# Substitutions in a minibinder against pyridoxamine 5'-phosphate oxidase

A site that mixes nonpolar side chains, charged groups and exposed loop backbone poses a chemical problem: a binder has to displace water from all of them, and each needs something different in return. Here the site belongs to pyridoxamine 5'-phosphate oxidase from the Terrabacteria group, and the binder is an 88-residue helical miniprotein.

Target sequence: MRPDDVREVLSRPLARALLTSRAPARLAYVARDGTPRVVPIGHHWDGAGFLMFTAPGAPKVRALEARPQVALTLDTEGFPPRALLVRGTARLGTVEGVPEEFLDASAPAGAGERAAFAAEARALYRRMTRIAVTPEWAKLLDFETTLPSALEELAAARDGGG

Starting binder: MTPEEQFATLLSILDEAQEEAEAEGDPANKEYIELIKKLKKRISAAFNALFKKAKEGEGMTKEDYQKEGDSLFARFSFLIINLIIKNL

The two are predicted to dock like this:
Amino acid sequence: MRPDDVREVLSRPLARALLTSRAPARLAYVARDGTPRVVPIGHHWDGAGFLMFTAPGAPKVRALEARPQVALTLDTEGFPPRALLVRGTARLGTVEGVPEEFLDASAPAGAGERAAFAAEARALYRRMTRIAVTPEWAKLLDFETTLPSALEELAAARDGGG
Amino acid sequence: MTPEEQFATLLSILDEAQEEAEAEGDPANKEYIELIKKLKKRISAAFNALFKKAKEGEGMTKEDYQKEGDSLFARFSFLIINLIIKNL
Repeated sequence: MRPDDVREVLSRPLARALLTSRAPARLAYVARDGTPRVVPIGHHWDGAGFLMFTAPGAPKVRALEARPQVALTLDTEGFPPRALLVRGTARLGTVEGVPEEFLDASAPAGAGERAAFAAEARALYRRMTRIAVTPEWAKLLDFETTLPSALEELAAARDGGG
Repeated sequence: MTPEEQFATLLSILDEAQEEAEAEGDPANKEYIELIKKLKKRISAAFNALFKKAKEGEGMTKEDYQKEGDSLFARFSFLIINLIIKNL
């Protein structure tokens, strides 16, 4: 998939809504033993890629160092279903303290609850592992724009033909 | 749940996670285990401060006690999920 094609998918309004939502991403990766794993993880979209933050020294960090190819899903509850599917490559880094992006993704809503969560997170973590994923493939499953249009065409053909 | 039950629940979850990580014997879990221990200490300090305040505080209603417990429980539940689930 070409970079322009990925950017086009990710620029669509529903994709932007999912990218900036507070719903956790589902991150899929291959463990050191070669078996698949999937975890919920708070994410931050920076306009070009995903940022995720986790505890330092996690076993998943070593798995991603060895096999950096990952997949992500973002979806909504309800009907019609909506999903963004992403494939990409993880890059790992270390950040000092607890980044604002982690708090944006993981803290409870509300300024007072965010502040209290941040204080405890900062007491717990002197540093965090950053997982950065650059999208290399993307697909938006948006049944609302596709399915209603197809149903409208079928309905129009029945009514117009009648 | 009462604040006492909330405190016990949070510690039980972390005790189980610590026991599982220690049983694996993997040196890569060392920092994860230390973070669990650290979080248990933070939870204990917060709930023990609440228990002391309720015992010694004049005018702390049953409703205020429960509300403060609920706030601590929610806050630490988010931290536990971020520590345990996202690192398994």

All structures and outcomes here are computed, so experiments might tell a different story. Each round makes substitutions in the binder and compares the result with the baseline, the highest-ranked design up to that point.

## Round 1: E31Q and R42K

What happens when Glu31 becomes glutamine and Arg42 becomes lysine, both in the binder's helix 2?

Prediction: The variant ranks lower, and the starting design remains the baseline. Originally, Glu31 forms a salt bridge with target Arg127 and rests on Pro56, while binder Arg42 pairs with target Glu120 and lies against Ala123. Glutamine removes a charge, and lysine offers fewer hydrogen-bond donors than arginine. Either could matter, but the variant cannot be placed reliably on the target, so its contacts are unknown.

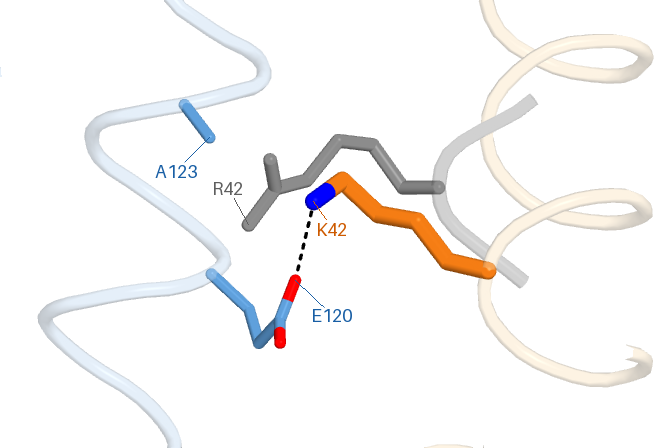
R42K beside target Glu120 and Ala123, with the old side chain gray, the new one orange and target residues blue. Dashes in these pictures mark polar contacts in a single prediction; the text counts only contacts that most of the models share.

## Round 2: A21E and N82S

How does the binder fare with glutamate for Ala21 in helix 1 and serine for Asn82 in helix 3?

Prediction: It is a better predicted binder and becomes the baseline. Glu21 only grazes target Pro59, where alanine had no stable contact. Ser82 stays against target Phe102 but gives up asparagine's hydrogen bond to Ser106. Binder Tyr32 and Leu83 now reach target Ala55 and Tyr125, respectively. The smaller serine may let the surfaces settle closer, although neither substitution is tested alone.

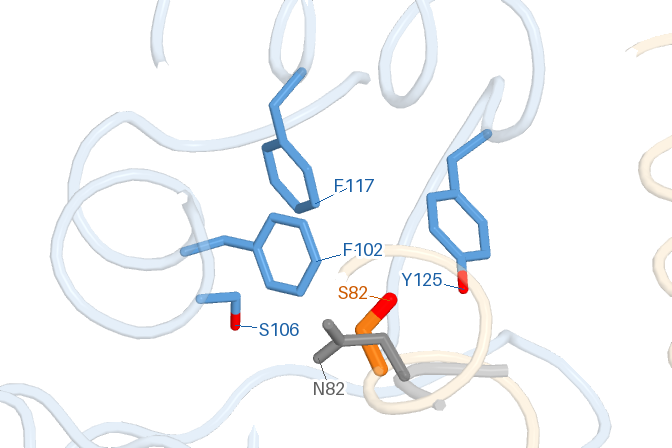
N82S with target Phe102, Ser106, Phe117 and Tyr125.

## Round 3: E21V, R75V and L83V

What if valine replaces binder Glu21 in helix 1, along with Arg75 and Leu83 in helix 3?

Prediction: Predicted affinity increases, and all three are carried forward. Val21 has no lasting target contact. Val75 keeps arginine's contacts with target Ala116 and Glu120 and adds Glu113 and Phe117. Val83 merely brushes target Leu124 and Tyr125, whereas leucine sat against Tyr125. Elsewhere, binder Ser82 gains a hydrogen bond to that tyrosine. A net gain does not show that each substitution helps.

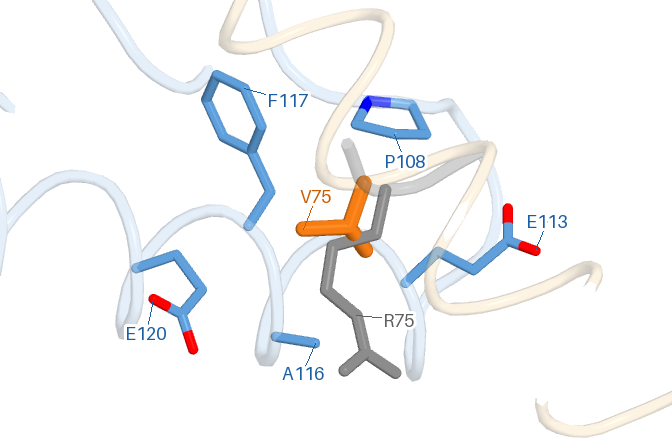
R75V with target Glu113, Ala116, Phe117 and Glu120.

## Round 4: V83L

What does returning binder position 83 to leucine do on its own?

Prediction: Predicted affinity is much higher, so Leu83 rejoins the baseline. Light contacts with target Leu124 and Tyr125 give way to light contacts with Ala55 and Tyr125. Binder Leu35 shifts from target Ala55 to Pro56, binder Asn87 meets target Lys60, and binder Ser82 loses its bond to target Tyr125. Leucine's longer reach and greater helix propensity may help, but the contacts do not explain so large a gain.

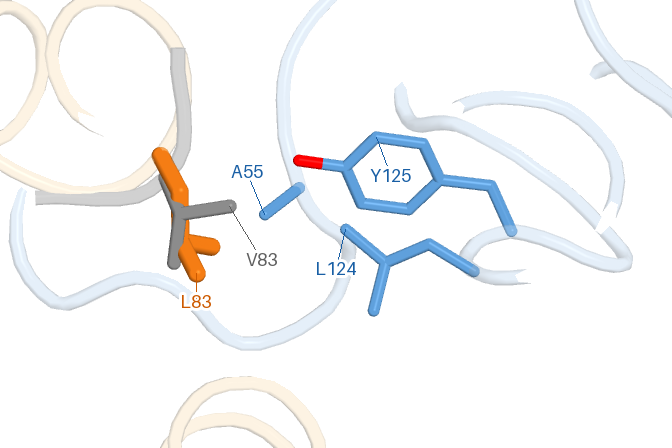
V83L with target Ala55, Leu124 and Tyr125.

## Round 5: K38L

How does leucine compare with lysine at position 38 in the binder's helix 2?

Prediction: The two rank about equally, and Lys38 stays. Both lie against target Leu124, but only lysine hydrogen-bonds to the backbone of Ala123. That bond, and the salt bridge from binder Asp26 to target Arg62 that also disappears, may contribute little overall.

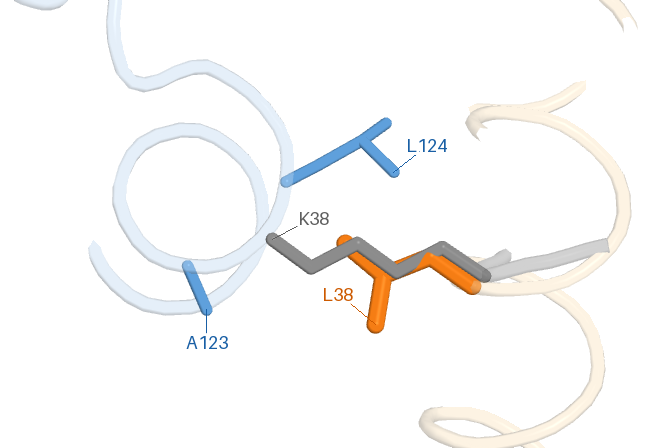
K38L with target Ala123 and Leu124.

## Round 6: F78N

What follows when aromatic Phe78 in the binder's helix 3 becomes a small, polar asparagine?

Prediction: The substitution is expected to enhance affinity and is kept. Phenylalanine lay against target Ala107, Pro108 and Phe117. Asparagine retains the Pro108 and Phe117 contacts and adds a hydrogen bond to the backbone of target Ser106, while binder Ala74 also reaches Pro108. An amide probably suits this spot because it can satisfy a backbone polar group that a phenyl ring cannot.

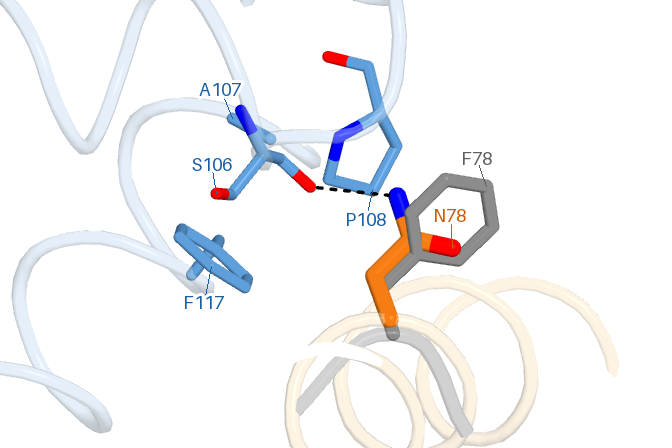
F78N with target Ser106, Ala107, Pro108 and Phe117.

## Round 7: Y32E and S82G

What is the effect of glutamate for binder Tyr32 in helix 2, combined with glycine for Ser82 in helix 3?

Prediction: Predicted affinity decreases sharply, and neither is kept. Tyr32 covered target Ala55, Ala58 and Pro59, whereas glutamate reaches only Pro59. Gly82 makes a backbone hydrogen bond to target Thr54 but loses serine's contact with Phe102, and the binder shifts on the target. Lost packing, a charge beside a largely nonpolar patch and a more flexible helix are all plausible causes that this pair cannot separate.

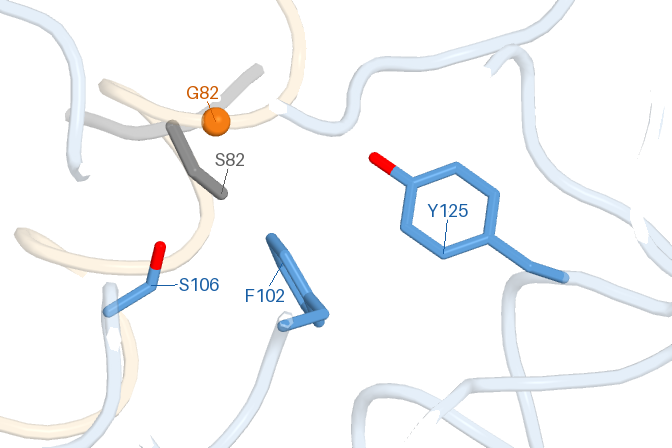
S82G with target Phe102, Ser106 and Tyr125.

## Round 8: D26S, K38L and I85P

Suppose K38L is combined with two binder loop substitutions, serine for Asp26 and proline for Ile85. Where does the variant rank?

Prediction: It is roughly level with the baseline, which stands. Ser26 drops the salt bridge to target Arg62, and Leu38 again keeps target Leu124 without bonding to Ala123. Pro85 trades contact with target Pro40 for glancing contacts with Val39 and Lys60. The losses may be minor, or offset by gains such as binder Leu79 reaching target Leu124.

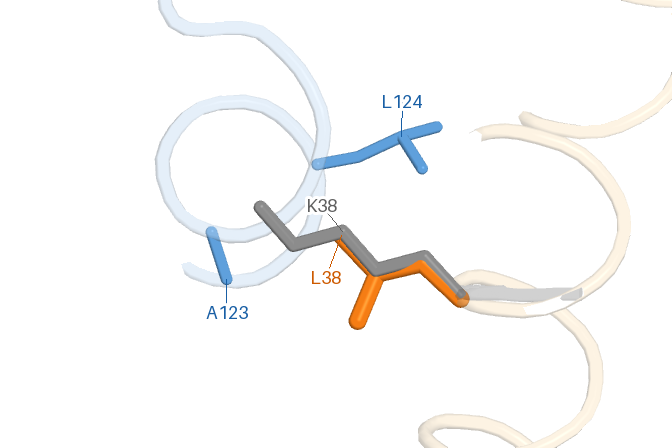
K38L beside target Ala123 and Leu124.

## Round 9: I84G

What happens when Ile84, in the loop after the binder's helix 3, is reduced to glycine?

Prediction: The design ranks higher, and Gly84 enters the baseline. Isoleucine had no consistent partner, while glycine lightly touches target Thr54, Ala58, Pro59 and Lys60. The backbone of binder Ser82 gains hydrogen bonds to target Thr54 and Ala55, although binder Glu31 and Leu35 leave target Pro56. Glycine's small size and conformational freedom probably let the neighboring main chain approach the target.

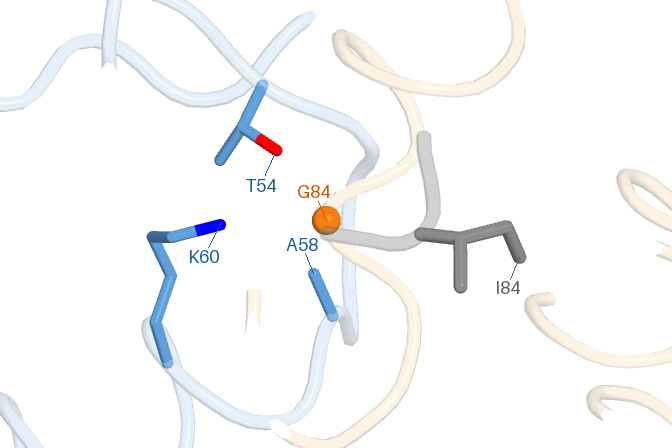
I84G with target Thr54, Ala58 and Lys60, the old binder superimposed on the new pose.

## Round 10: L79M

How does methionine perform in place of Leu79 in the binder's helix 3?

Prediction: Predicted affinity is essentially unchanged, so Leu79 remains. Both side chains nestle against target Phe117, Glu120 and Ala121, and methionine also reaches Leu124. This patch seems to accept either hydrophobic residue, with no evident reward for extra reach.

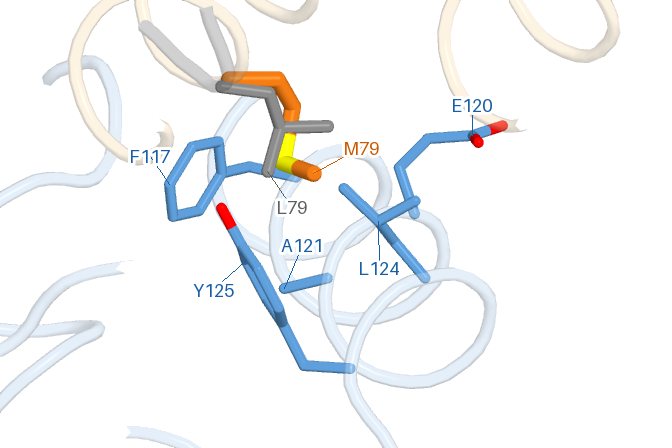
L79M with target Phe117, Glu120, Ala121 and Leu124.

## Round 11: Y32V and L88F

What if binder Tyr32 becomes valine and the terminal Leu88 becomes phenylalanine?

Prediction: The ranking hardly moves, and the baseline is retained. Val32 loses tyrosine's contacts with target Ala55, Gly57, Ala58 and Pro59. Phe88 loses the hydrogen bonds that leucine's backbone made to target Tyr29 and Lys60. New contacts, such as binder Ala28 with target Arg62, might compensate, but the tolerance is not well explained. It cautions against blaming round 7 on the missing ring alone.

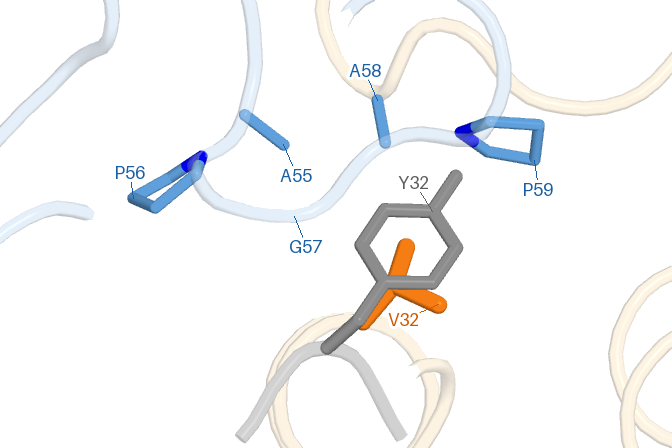
Y32V with the target segment from Ala55 to Pro59.

## Round 12: E31D

Does shortening binder Glu31 to aspartate alter the ranking?

Prediction: The variant is a comparable predicted binder, and Glu31 stays. Aspartate keeps the charge but loses the salt bridge to target Arg127, with no stable contact in its place. That ion pair appears to add little, as is common where water competes for the charges.

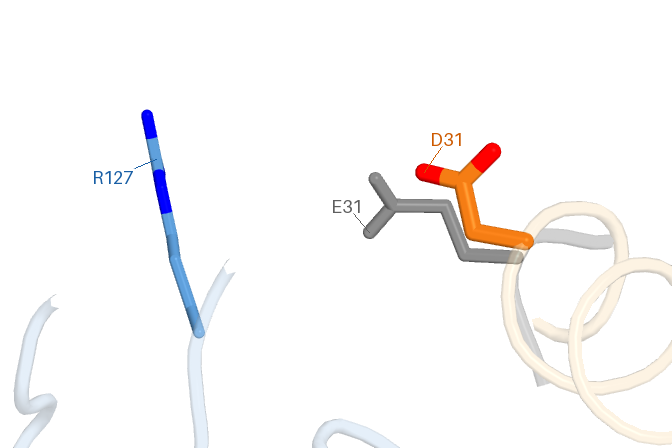
E31D with target Arg127.

## Round 13: S71T, V75R and K86E

What comes of threonine for Ser71 and arginine for Val75 in the binder's helix 3, plus glutamate for Lys86 in its tail?

Prediction: Predicted affinity stays about level, and none is adopted. Thr71, like serine, skims target Glu113. Arg75 forms a salt bridge with that glutamate and keeps target Ala116 and Phe117, but leaves Glu120. Glu86 brushes target Tyr29 and Val39 as well as Pro59, which lysine also grazed. Valine therefore seems replaceable at position 75, at least in this combination.

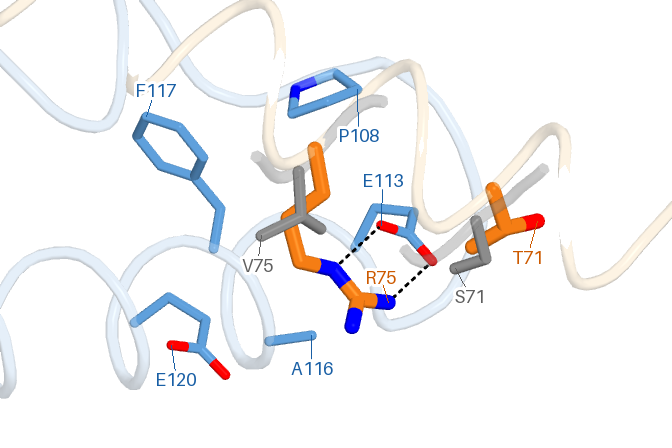
V75R and S71T with target Glu113, Ala116, Phe117 and Glu120.

## Round 14: S82I

How does the design respond to isoleucine in place of binder Ser82?

Prediction: It is a far poorer predicted binder, so Ser82 is retained. Serine touches target Phe102, bonds through its hydroxyl to Tyr125, and bonds through its backbone to Thr54, Ala55 and Tyr125. Isoleucine presses against target Thr54, Phe102, Ser106 and Tyr125 but keeps only the hydrogen bond to Thr54. Binder Leu83 also loses its backbone bond and packing with Tyr125. The branched side chain apparently disrupts a close polar network that added packing cannot replace.

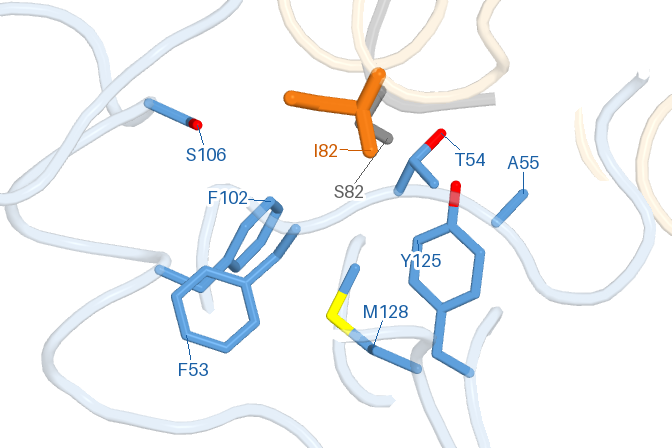
S82I with target Thr54, Ala55, Phe102, Ser106 and Tyr125.

## Round 15: E31R, L79M and G84N

What results when binder Glu31 becomes arginine, Leu79 methionine and Gly84 asparagine?

Prediction: The combination is expected to reduce affinity and is set aside. Arg31 loses the salt bridge to target Arg127, Met79 again adds target Leu124, and Asn84 settles against target Val39 and Lys60. Backbone hydrogen bonds vanish between binder Ser82 and target Ala55 and Tyr125, and between binder Leu83 and Tyr125. Since L79M alone is neutral, bulk at position 84 or charge reversal at position 31 is the likelier cause.

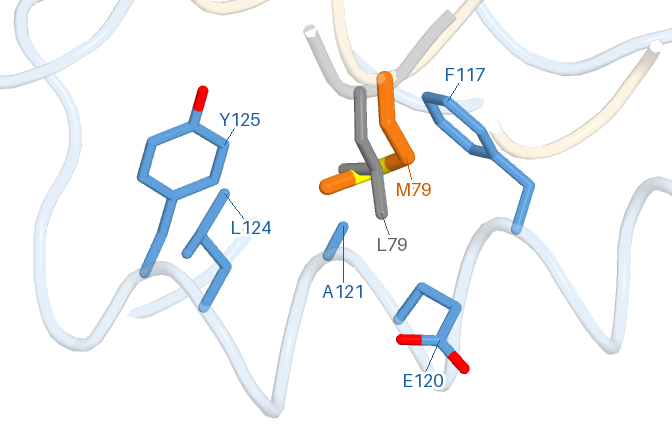
L79M beside target Phe117, Glu120, Ala121, Leu124 and Tyr125.

## Round 16: Y32M, N78F and L79N

Where does the binder rank with methionine for Tyr32, phenylalanine for Asn78 and asparagine for Leu79?

Prediction: It ranks far lower, leaving the baseline in place. Of tyrosine's partners, Met32 keeps only target Ala58. Phe78 regains target Ala107 but forfeits the bond to Ser106, reversing round 6. Asn79 holds target Phe117 while losing Glu120 and Ala121, and binder Ser82 stops bonding to target Tyr125. A polar amide in leucine's nonpolar seat plausibly adds to the cost, though its share is not isolated.

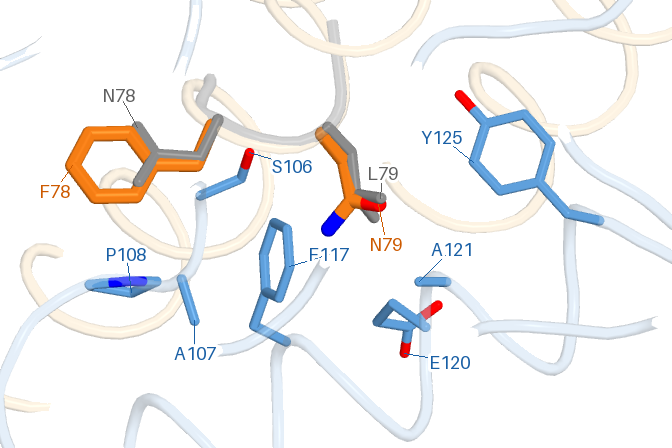
L79N and N78F with target Ser106, Pro108, Phe117, Glu120 and Ala121.

## Round 17: Y32F

What does removing the hydroxyl from binder Tyr32 do?

Prediction: Little change in affinity is expected, and tyrosine stays. Phenylalanine covers the same target residues, Ala55, Gly57, Ala58 and Pro59, which suggests that the ring makes these contacts without needing the hydroxyl.

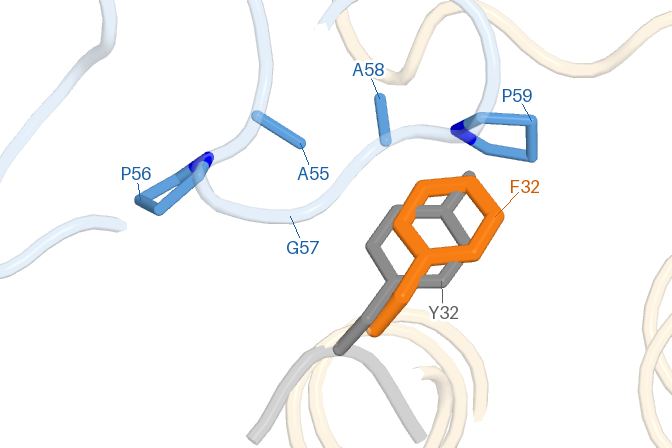
Y32F with the target segment from Ala55 to Pro59.

## Round 18: N87P

How does proline compare with Asn87 in the binder's tail?

Prediction: Predicted affinity is similar, and the baseline is unchanged. Asparagine's hydrogen bond to target Arg37 disappears, and proline finds no steady partner. The bond may be worth little so near the chain end, or a new one from binder Ser71 to target Glu113 may balance it.

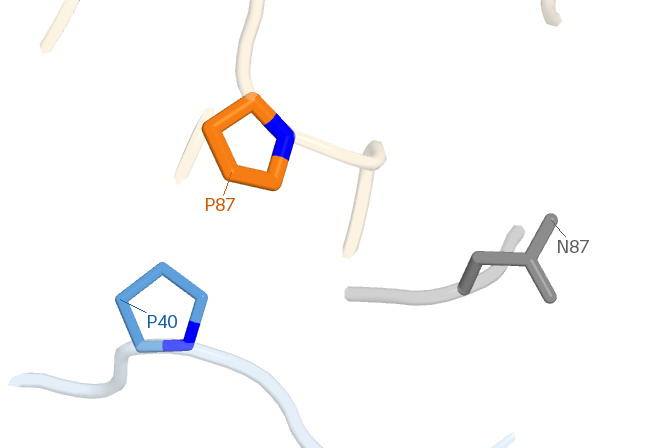
N87P with target Pro40, the old binder superimposed on the new pose.

## The resulting design

The best design overall is the baseline set in round 9. It carries A21V, R75V, F78N, N82S and I84G relative to the start, and its predicted affinity is far higher, with a confidently modelled interface.

Final sequence: MTPEEQFATLLSILDEAQEEVEAEGDPANKEYIELIKKLKKRISAAFNALFKKAKEGEGMTKEDYQKEGDSLFAVFSNLIISLGIKNL

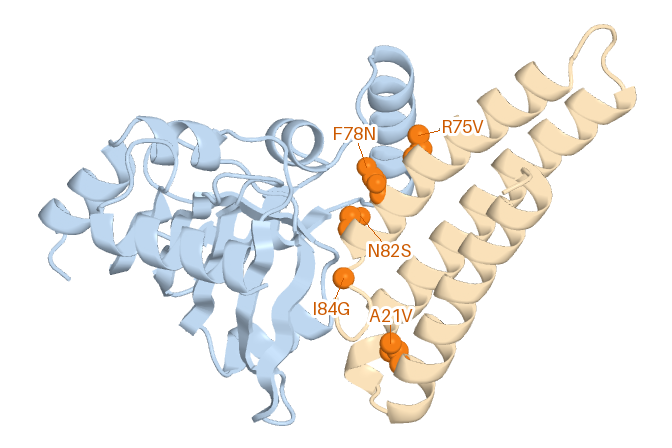
The whole final complex, with the target pale blue, the binder pale orange and side chains that differ from the start as orange spheres.

## What this target wants from a binder

The predictions favor an interface centered on the binder's helix 3 and the turn after it. They prefer a small hydroxyl-bearing serine at 82 and glycine at 84, an arrangement in which the backbone bonds to target Thr54, Ala55 and Tyr125. Leucine is strongly preferred to valine at 83, and asparagine, which bonds to target Ser106, is preferred to phenylalanine at 78. Position 79 accepts leucine or methionine against target Phe117 and Ala121.

In helix 2, binder Leu35 and Leu39 cover target Leu124 and binder Arg42 pairs with target Glu120, though none is varied alone. Binder positions 26, 31, 32, 38, 71, 75 and 85 to 88 tolerate at least some substitutions, often despite losing a polar contact.

The predictions most clearly disfavor isoleucine's bulk at 82 and valine at 83. From combined substitutions only, they also argue for caution with glycine at 82, asparagine at 79 or 84, glutamate at 32, glutamine or arginine at 31, and lysine at 42.